# Editing a nanobody against an immunity repressor

The target is an immunity repressor, possibly just one domain of it.

Target sequence: MPQTYIKPTTTIEAYATYRLGRKVTVEEAATSLGLSRTQYWNRRTEEKIGADHVLRAAHYFGLNPVQALVEMGCIPLATLRECVAAWDAEWDAKD

Starting nanobody: QVQLVESGGGLVQAGGSLRLSCAASGYPISSLDVGWYRQAPGKERELVAGIESDSGTTYYADSVKGRFTISRDNAKNTVYLQMNSLKPEDTAVYYCAALQVGPILRPYWGQGTQVTVSS

Backbone model:
Amino acid sequence: MPQTYIKPTTTIEAYATYRLGRKVTVEEAATSLGLSRTQYWNRRTEEKIGADHVLRAAHYFGLNPVQALVEMGCIPLATLRECVAAWDAEWDAKD
Amino acid sequence: QVQLVESGGGLVQAGGSLRLSCAASGYPISSLDVGWYRQAPGKERELVAGIESDSGTTYYADSVKGRFTISRDNAKNTVYLQMNSLKPEDTAVYYCAALQVGPILRPYWGQGTQVTVSS
């Protein structure tokens, strides 16, 4: 069955560690979402971390939210490219 | 593909001890976040202990803190839950669950092992 909604391919703490260049703990990731450590741990295991959580974490950590969605696998890069191309065509037509 | 097999459950009297094992195959246990969950009949599954892949940082639910110890043996690719001072309310099916991070993010669950604590 094809997925019409793509879940993250990595954890918030792993992604934030990569982008910030410092260790981001499970506890910090939980804090970024307003969750207890137990709540966050459970959501990871139950596959209940989605794009909305990625956006919230990106805001908390000062990361680019669109870049985070793409790099964590919530939005395919091709989809983003299509969107940008469509906007470029629209803006060029206004000129 | 990660497979998890729990063992070590059984019947024990209150105040007794058991050690549960979660043996992993198909992936190094050192690269997995591993949690022990339990579920009693009619209740929601609850996380009782966890161990983080990198740091080895451990977590315990308040209800088991000081009585249960989670540990990892990388050479045996196994995570343990040492359960001491067992109480009848610890009676449940115990599950290990592991979270694989990269190349995909995927949780894996064992089939569970029954722990029954008699008074």
């Amino acid at each position: 069955m094809p997925q019409t909604y793509i879940k993250p391919t990595t954890t918030i703490e792993a992604y934030a560690t990569y982008r910030l260049g410092r260790k981001v703990t499970v506890e910090e990731a939980a804090t970024s979402l307003g969750l207890s450590r137990t709540q966050y741990w459970n959501r990871r295991t139950e596959e209940k971390i989605g794009a909305d959580h990625v956006l919230r974490a990106a805001h908390y950590f000062g990361l680019n939210p669109v870049q985070a969605l793409v790099e964590m696998g919530c939005i395919p890069l091709a989809t983003l490219r299509e969107c940008v191309a469509a906007w470029d065509a629209e803006w060029d037509a206004k000129d | 593909q990660v497979q998890l097999v729990e063992s070590g459950g059984g019947l024990v009297q209150a105040g007794g001890s058991l050690r549960l094992s979660c043996a992993a195959s198909g992936y190094p246990i050192s690269s997995l976040d591993v949690g022990w969950y339990r579920q009693a009949p009619g209740k929601e599954r609850e996380l009782v202990a966890g161990i983080e892949s990198d740091s080895g940082t451990t977590y315990y639910a308040d209800s088991v803190k000081g009585r249960f110890t989670i540990s990892r043996d990388n050479a045996k690719n196994t995570v343990y839950l040492q359960m001491n001072s067992l109480k009848p309310e610890d009676t449940a099916v115990y599950y290990c669950a592991a979270l694989q991070v990269g190349p995909i993010l995927r949780p894996y669950w064992g089939q569970g092992t029954q722990v029954t604590v008699s008074s």

The target's site combines helical residues, including Glu13, Arg37, Thr38, Trp41, Arg44 and Thr45, with a loop running from Pro8 to Thr11. No affinity experiments support what follows: structures and outcomes alike are computed.

Each step applies edits to the parent sequence, the best design so far. Edited residues are always the nanobody's, numbered sequentially along its chain, and the residues they touch are the target's.

## Step 1

Val34 grazes Trp41, Leu99 rests on Arg44, and Leu105 lies along Thr9 to Thr11, its backbone hydrogen-bonded to Thr9. What follows from Val34→Leu, Leu99→Glu and Leu105→Ser?

Result: The variant is predicted to bind far worse, with no reliable pose. Losing two leucines may remove important nonpolar packing.

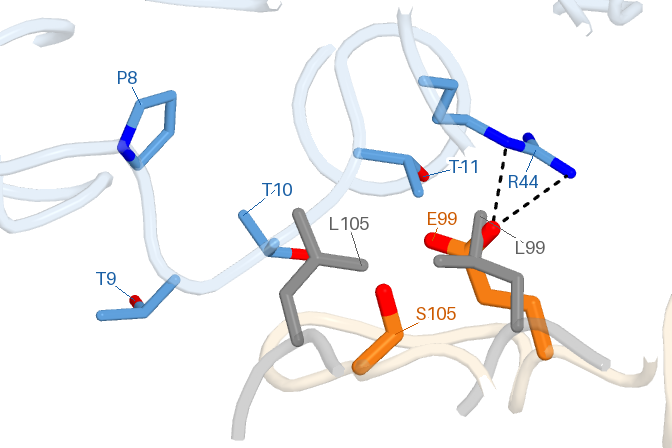
Leu105→Ser and Leu99→Glu near target Pro8 to Thr11 and Arg44, with old side chains gray, new ones orange and target residues blue. Each close-up shows one of several predicted models, with close polar atoms joined by dashes; the text follows the consensus of the predictions, so the two can differ.

## Step 2

Thr57 has no lasting contact, while Leu99 meets Arg44 and Leu105 the threonine loop. How do Thr57→Lys, Leu99→Asp and Leu105→Phe fare?

Result: This is a much poorer predicted binder, and its placement is uncertain. An acid offered to the target's Arg44 again brings no evident benefit.

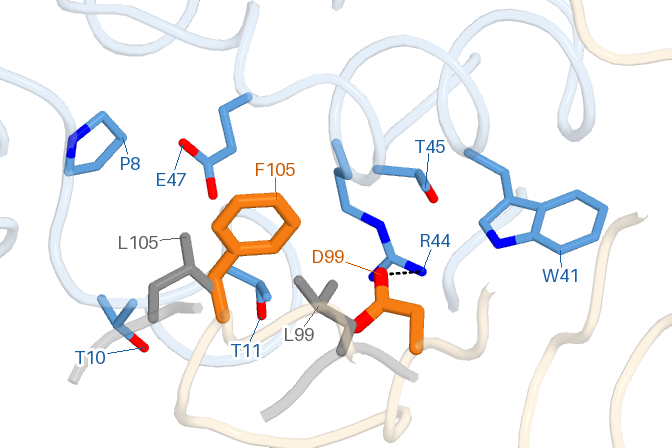
Leu105→Phe and Leu99→Asp near target Thr10, Thr11 and Arg44.

## Step 3

Glu52 leans on Val26, Leu99 on Arg44 and Val101 on Thr10. What about Glu52→Ile, Leu99→Trp and Val101→Leu?

Result: The edits are predicted to weaken binding greatly. No dependable complex emerges, so crowding by the binder's tryptophan is only a guess.

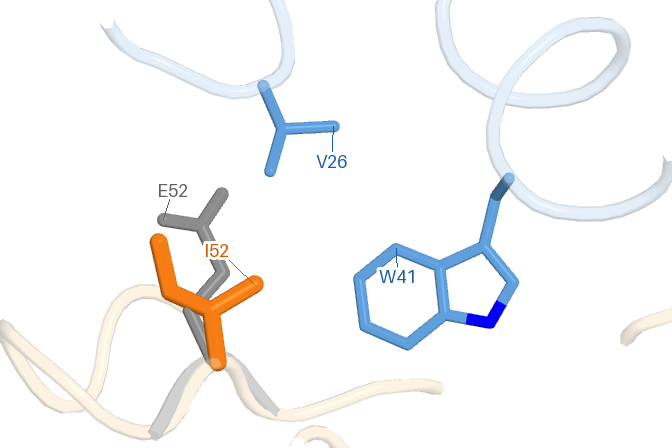
Glu52→Ile, overlaid on the parent's pose, near target Val26 and Trp41.

## Step 4

Asp33 touches Trp41 and forms a salt bridge with Arg44, though it sits near the like-charged Glu13. Val101 and Leu105 meet the threonine loop. What comes of Asp33→Val, Val101→Phe and Leu105→Ser?

Result: The variant is far inferior by the score and lacks a trustworthy pose. Valine cannot make the salt bridge, one plausible cost.

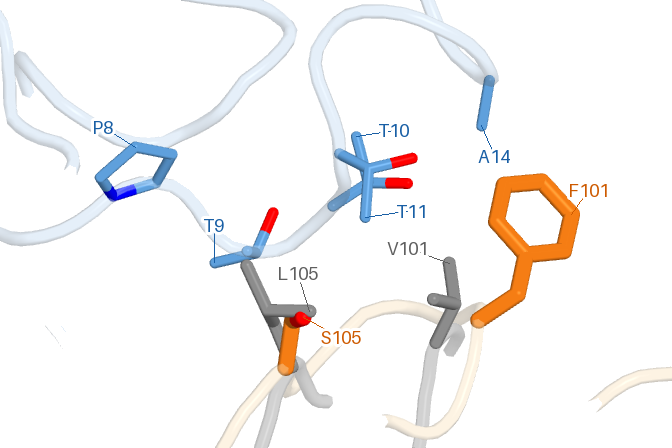
Leu105→Ser and Val101→Phe near target Pro8 to Thr11 and Ala14.

## Step 5

Gly35, Ala97 and Gly102 only brush Trp41, Thr45 and Thr9, respectively. What do Gly35→Val, Ala97→Val and Gly102→Asp do?

Result: The design is predicted to bind worse. The binder's Val35 now packs against Trp41, and its Leu99 and Leu105 gain contacts, while Val97 and Asp102 stay marginal. These contacts do not explain the decline.

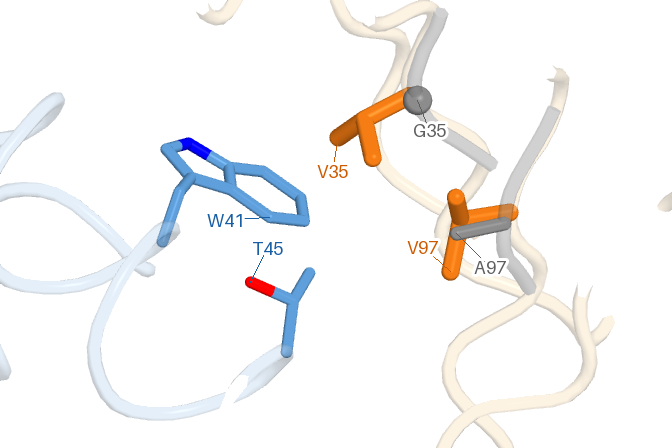
Gly35→Val and Ala97→Val near target Trp41 and Thr45.

## Step 6

Ile51 skims Trp41, Leu99 rests on Arg44 and Gly102 skims Thr9. How do Ile51→Phe, Leu99→Arg and Gly102→Lys compare?

Result: Predicted binding is much weaker, with no settled pose. The binder's new arginine may be repelled by the target's Arg44.

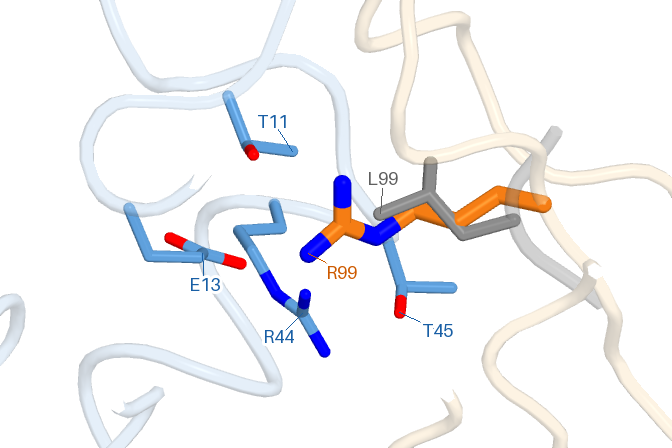
Leu99→Arg, overlaid on the parent's pose, near target Glu13, Arg44 and Thr45.

## Step 7

Tyr59 lies against Arg37 and hydrogen-bonds to Thr38; Leu99 meets Arg44 and Val101 meets Thr10. What happens with Tyr59→Gln, Leu99→Phe and Val101→Phe?

Result: A far poorer predicted binder emerges, without a credible pose. Two new rings in the CDR3 loop may be hard to accommodate.

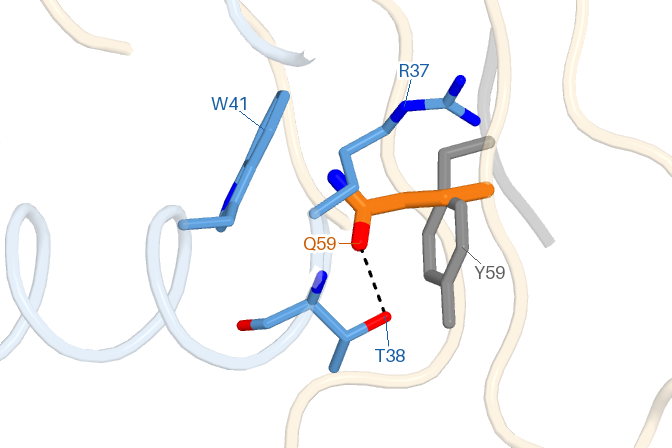
Tyr59→Gln near target Arg37, Thr38 and Trp41.

## Step 8

Thr57 makes no regular contact, Leu99 touches Arg44 and Leu105 lines the threonine loop. Where do Thr57→Lys, Leu99→Asp and Leu105→Tyr lead?

Result: The variant is predicted to bind far worse and cannot be placed reliably. It differs from step 2 by only a hydroxyl, which offers no rescue.

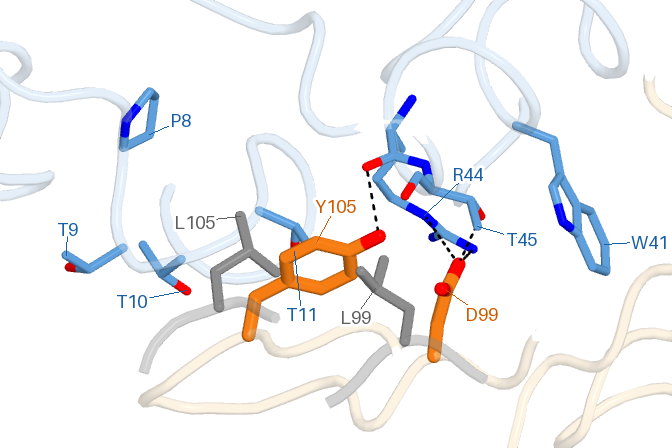
Leu105→Tyr and Leu99→Asp near target Pro8 to Thr11 and Arg44.

## Step 9

Ile51 grazes Trp41, Glu52 meets Val26, and Tyr59 engages Arg37 and Thr38. What is the effect of Ile51→Pro, Glu52→Val and Tyr59→Asn?

Result: Predicted binding is about unchanged, and the parent sequence stays. The pose shifts: Pro51 settles against Thr38 and Trp41, Asn59 touches Thr38, and Val52 loses steady contact. The binder's Asp33 trades its salt bridge with Arg44 for one with Arg37, so gains and losses may cancel.

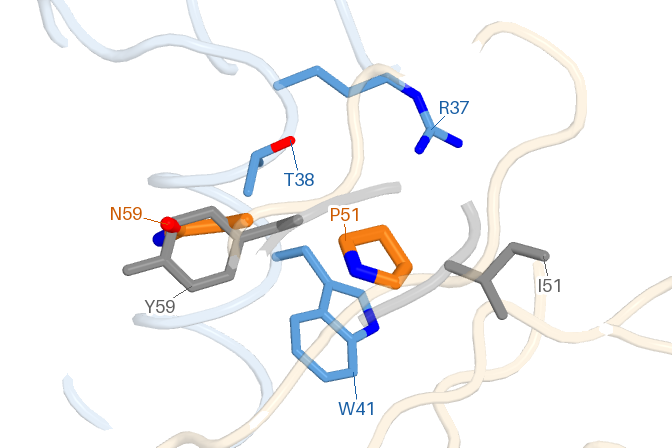
Tyr59→Asn and Ile51→Pro near target Arg37, Thr38 and Trp41, with the old binder overlaid on the new pose.

## Step 10

Gly35 brushes Trp41, Tyr59 engages Arg37 and Thr38, and Gly102 brushes Thr9. How do Gly35→Pro, Tyr59→Phe and Gly102→Val fare?

Result: The design is predicted to bind better and becomes the parent sequence. Pro35 presses on Trp41, Phe59 lies against Arg37 and Thr38, and Val102 has no lasting contact. The binder's Ile104 gains Thr9, while its Asp54 loses a salt bridge with Lys23. Proline against the tryptophan ring may help, but no edit is isolated, and valine at 35 also packed there in step 5.

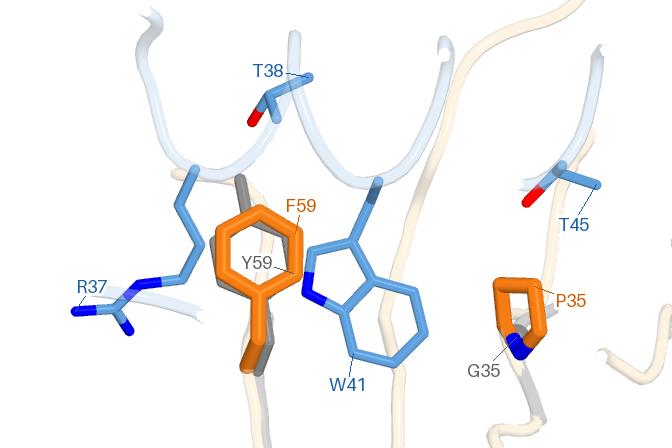
Tyr59→Phe and Gly35→Pro near target Arg37, Thr38 and Trp41.

## Step 11

Val34 and Gly50 lightly touch Trp41, and Ile104 rests on Thr9. What follows from Val34→Ile, Gly50→Ser and Ile104→Val?

Result: The edits are predicted to weaken binding sharply. Ser50 hydrogen-bonds to Trp41, but Ile34 and Val104 make no stable contact, and the binder's Leu105 loses its backbone bond to Thr9. A looser hold on the threonine loop probably outweighs the gain.

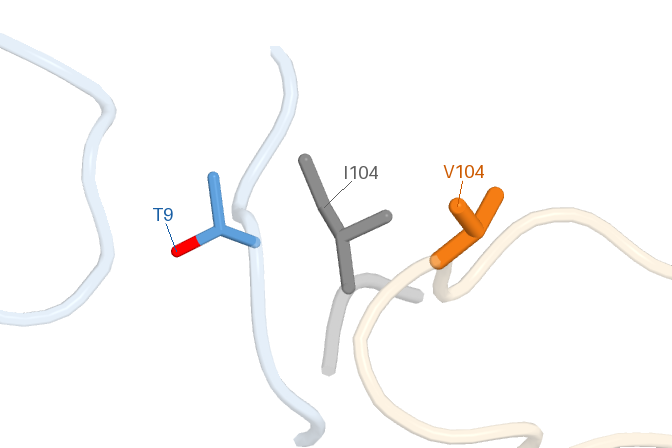
Ile104→Val near target Thr9.

## Step 12

Pro35 sits on Trp41, Ser55 has no regular partner and Leu105 follows the threonine loop. What about Pro35→Gly, Ser55→Asn and Leu105→Phe?

Result: The variant is inferior by the score. Phe105 keeps the loop contacts and adds Arg44, Asn55 stays unengaged, and Gly35 only grazes Trp41. Losing the proline's packing is a plausible cause.

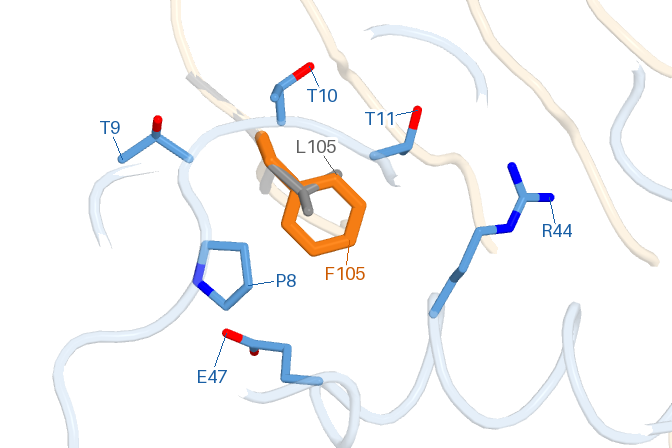
Leu105→Phe near target Pro8 to Thr11, Arg44 and Glu47.

## Step 13

Phe59 covers Arg37 and Thr38, Ala97 skims Thr45 and Leu99 meets Arg44. What comes of Phe59→Pro, Ala97→Gly and Leu99→Val?

Result: This is a much poorer predicted binder, with no convincing pose. All three side chains shrink, and proline may distort the binder's strand.

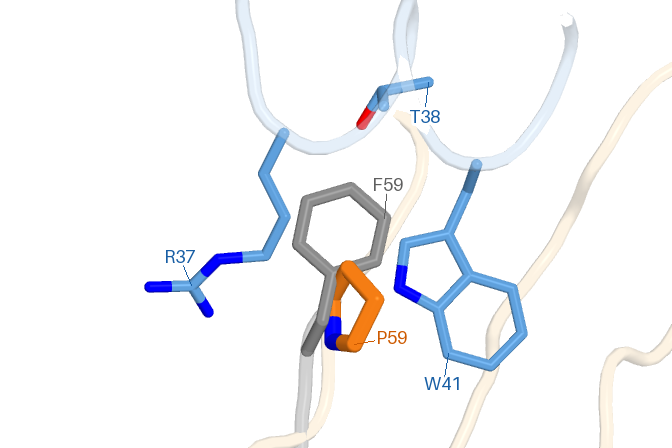
Phe59→Pro near target Arg37, Thr38 and Trp41.

## Step 14

Asp33 pairs with Arg44, Phe59 covers Arg37 and Thr38, and Leu105 lines the threonine loop. What do Asp33→Lys, Phe59→Tyr and Leu105→Ile do?

Result: The design is predicted to bind far worse, and its position is unresolved. Lysine could suit the target's Glu13, but probably turns attraction to Arg44 into repulsion.

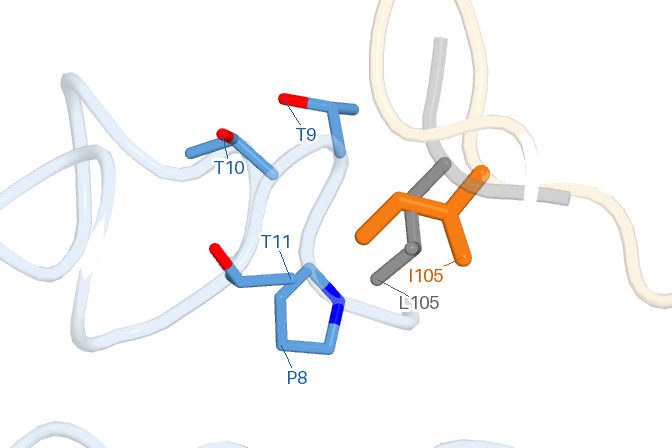
Leu105→Ile, overlaid on the parent's pose, near target Pro8 to Thr11.

## Step 15

Phe59 touches Arg37 and Thr38, Leu99 touches Arg44, and Leu105 touches Thr9 to Thr11. How do Phe59→Tyr, Leu99→Ile and Leu105→Phe compare?

Result: Predicted binding falls steeply, with no reliable pose. Tyr59 and Phe105 have each appeared in well-defined complexes, so suspicion falls on Ile99, which branches closer to the backbone than leucine.

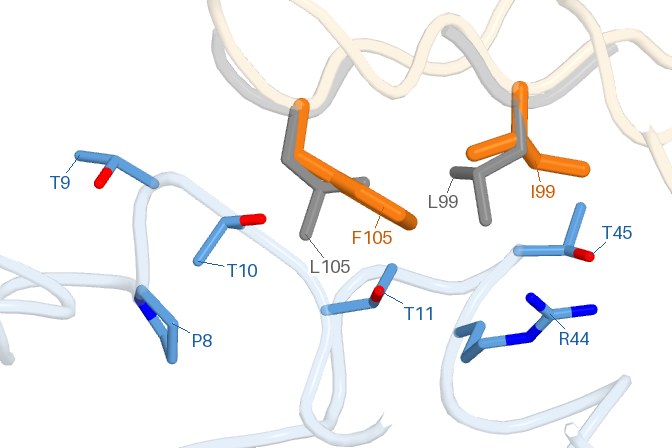
Leu105→Phe and Leu99→Ile, overlaid on the parent's pose, near target Pro8 to Thr11, Arg44 and Thr45.

## Step 16

Phe59 covers Arg37 and Thr38, Val101 skims Thr9 to Thr11 and Ala14, and Leu105 holds the backbone bond to Thr9. What happens with Phe59→Met, Val101→Arg and Leu105→Arg?

Result: The edits are predicted to strengthen binding, giving a new parent sequence. Met59 rests on Arg37 and Trp41. Arg101 forms a salt bridge with Glu13 and a backbone hydrogen bond with Thr11, despite the like charges of target Lys23 and Arg44 nearby. Arg105 has no steady contact, but the binder's Ile104 takes over the Thr9 bond, and its Leu99 gains Trp41 and Thr45. The rearranged loop and new charge pair likely contribute.

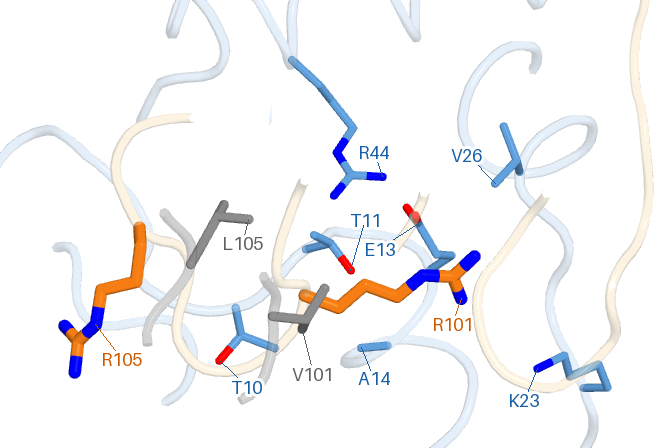
Val101→Arg and Leu105→Arg near target Thr11, Glu13, Lys23 and Arg44.

## Step 17

Met59 meets Arg37 and Trp41, Arg106 grazes Glu47, and Pro107 rests on Thr45 and Glu47. Where do Met59→Tyr, Arg106→Lys and Pro107→Ser lead?

Result: The variant is predicted to bind far worse and has no dependable pose. Losing proline may loosen CDR3, though a return to tyrosine at 59 also features in steps 14 and 15.

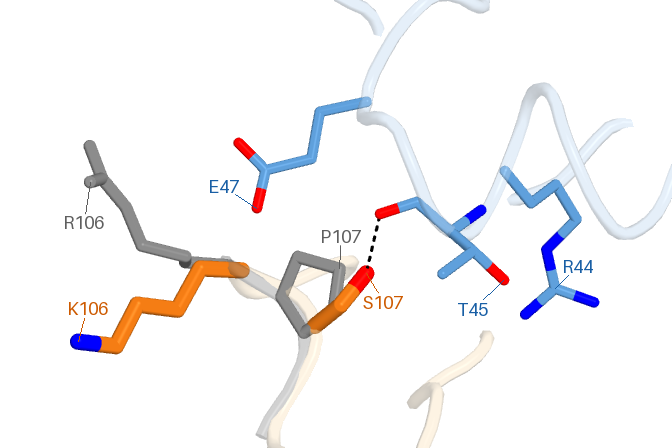
Pro107→Ser and Arg106→Lys near target Arg44, Thr45 and Glu47.

## What the target wants

The best design comes from step 16 and carries Gly35→Pro, Tyr59→Met, Val101→Arg, Gly102→Val and Leu105→Arg relative to the start. It is predicted to bind far better than the starting nanobody, with a confidently modelled interface.

Final sequence: QVQLVESGGGLVQAGGSLRLSCAASGYPISSLDVPWYRQAPGKERELVAGIESDSGTTMYADSVKGRFTISRDNAKNTVYLQMNSLKPEDTAVYYCAALQRVPIRRPYWGQGTQVTVSS

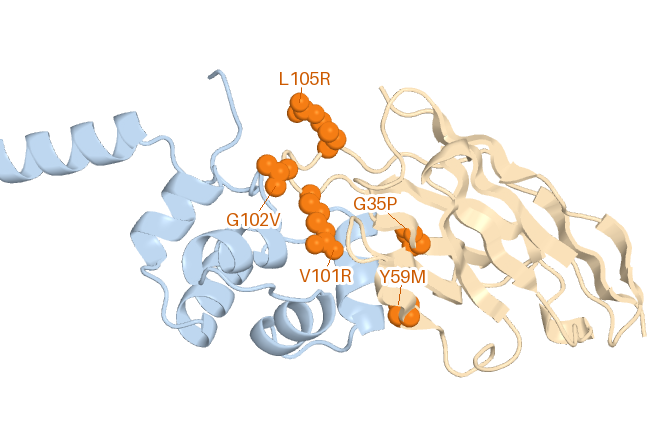
The final complex, with the target pale blue, the binder pale orange and side chains that differ from the start as orange spheres.

The predictions favor nonpolar packing around the target's Trp41, supplied by the binder's Pro35, Leu47, Met59 and Leu99. They favor opposite charges, with binder Asp33 facing Arg44 and binder Arg101 facing Glu13. The target's threonine loop is best met by backbone hydrogen bonds, here from positions 101 and 104, with Val102 and Ile104 packing alongside. The binder's Tyr37 hydrogen-bonds to Asn42 and Thr45, while its Pro107 and Trp109 cover Thr45.

The predictions argue against replacing the binder's Leu99 or Asp33, since every variant doing so loses a reliable pose, and against shortening Ile104 or removing Pro35 or Pro107. Because edits always come in groups, these are patterns rather than proven effects of single residues.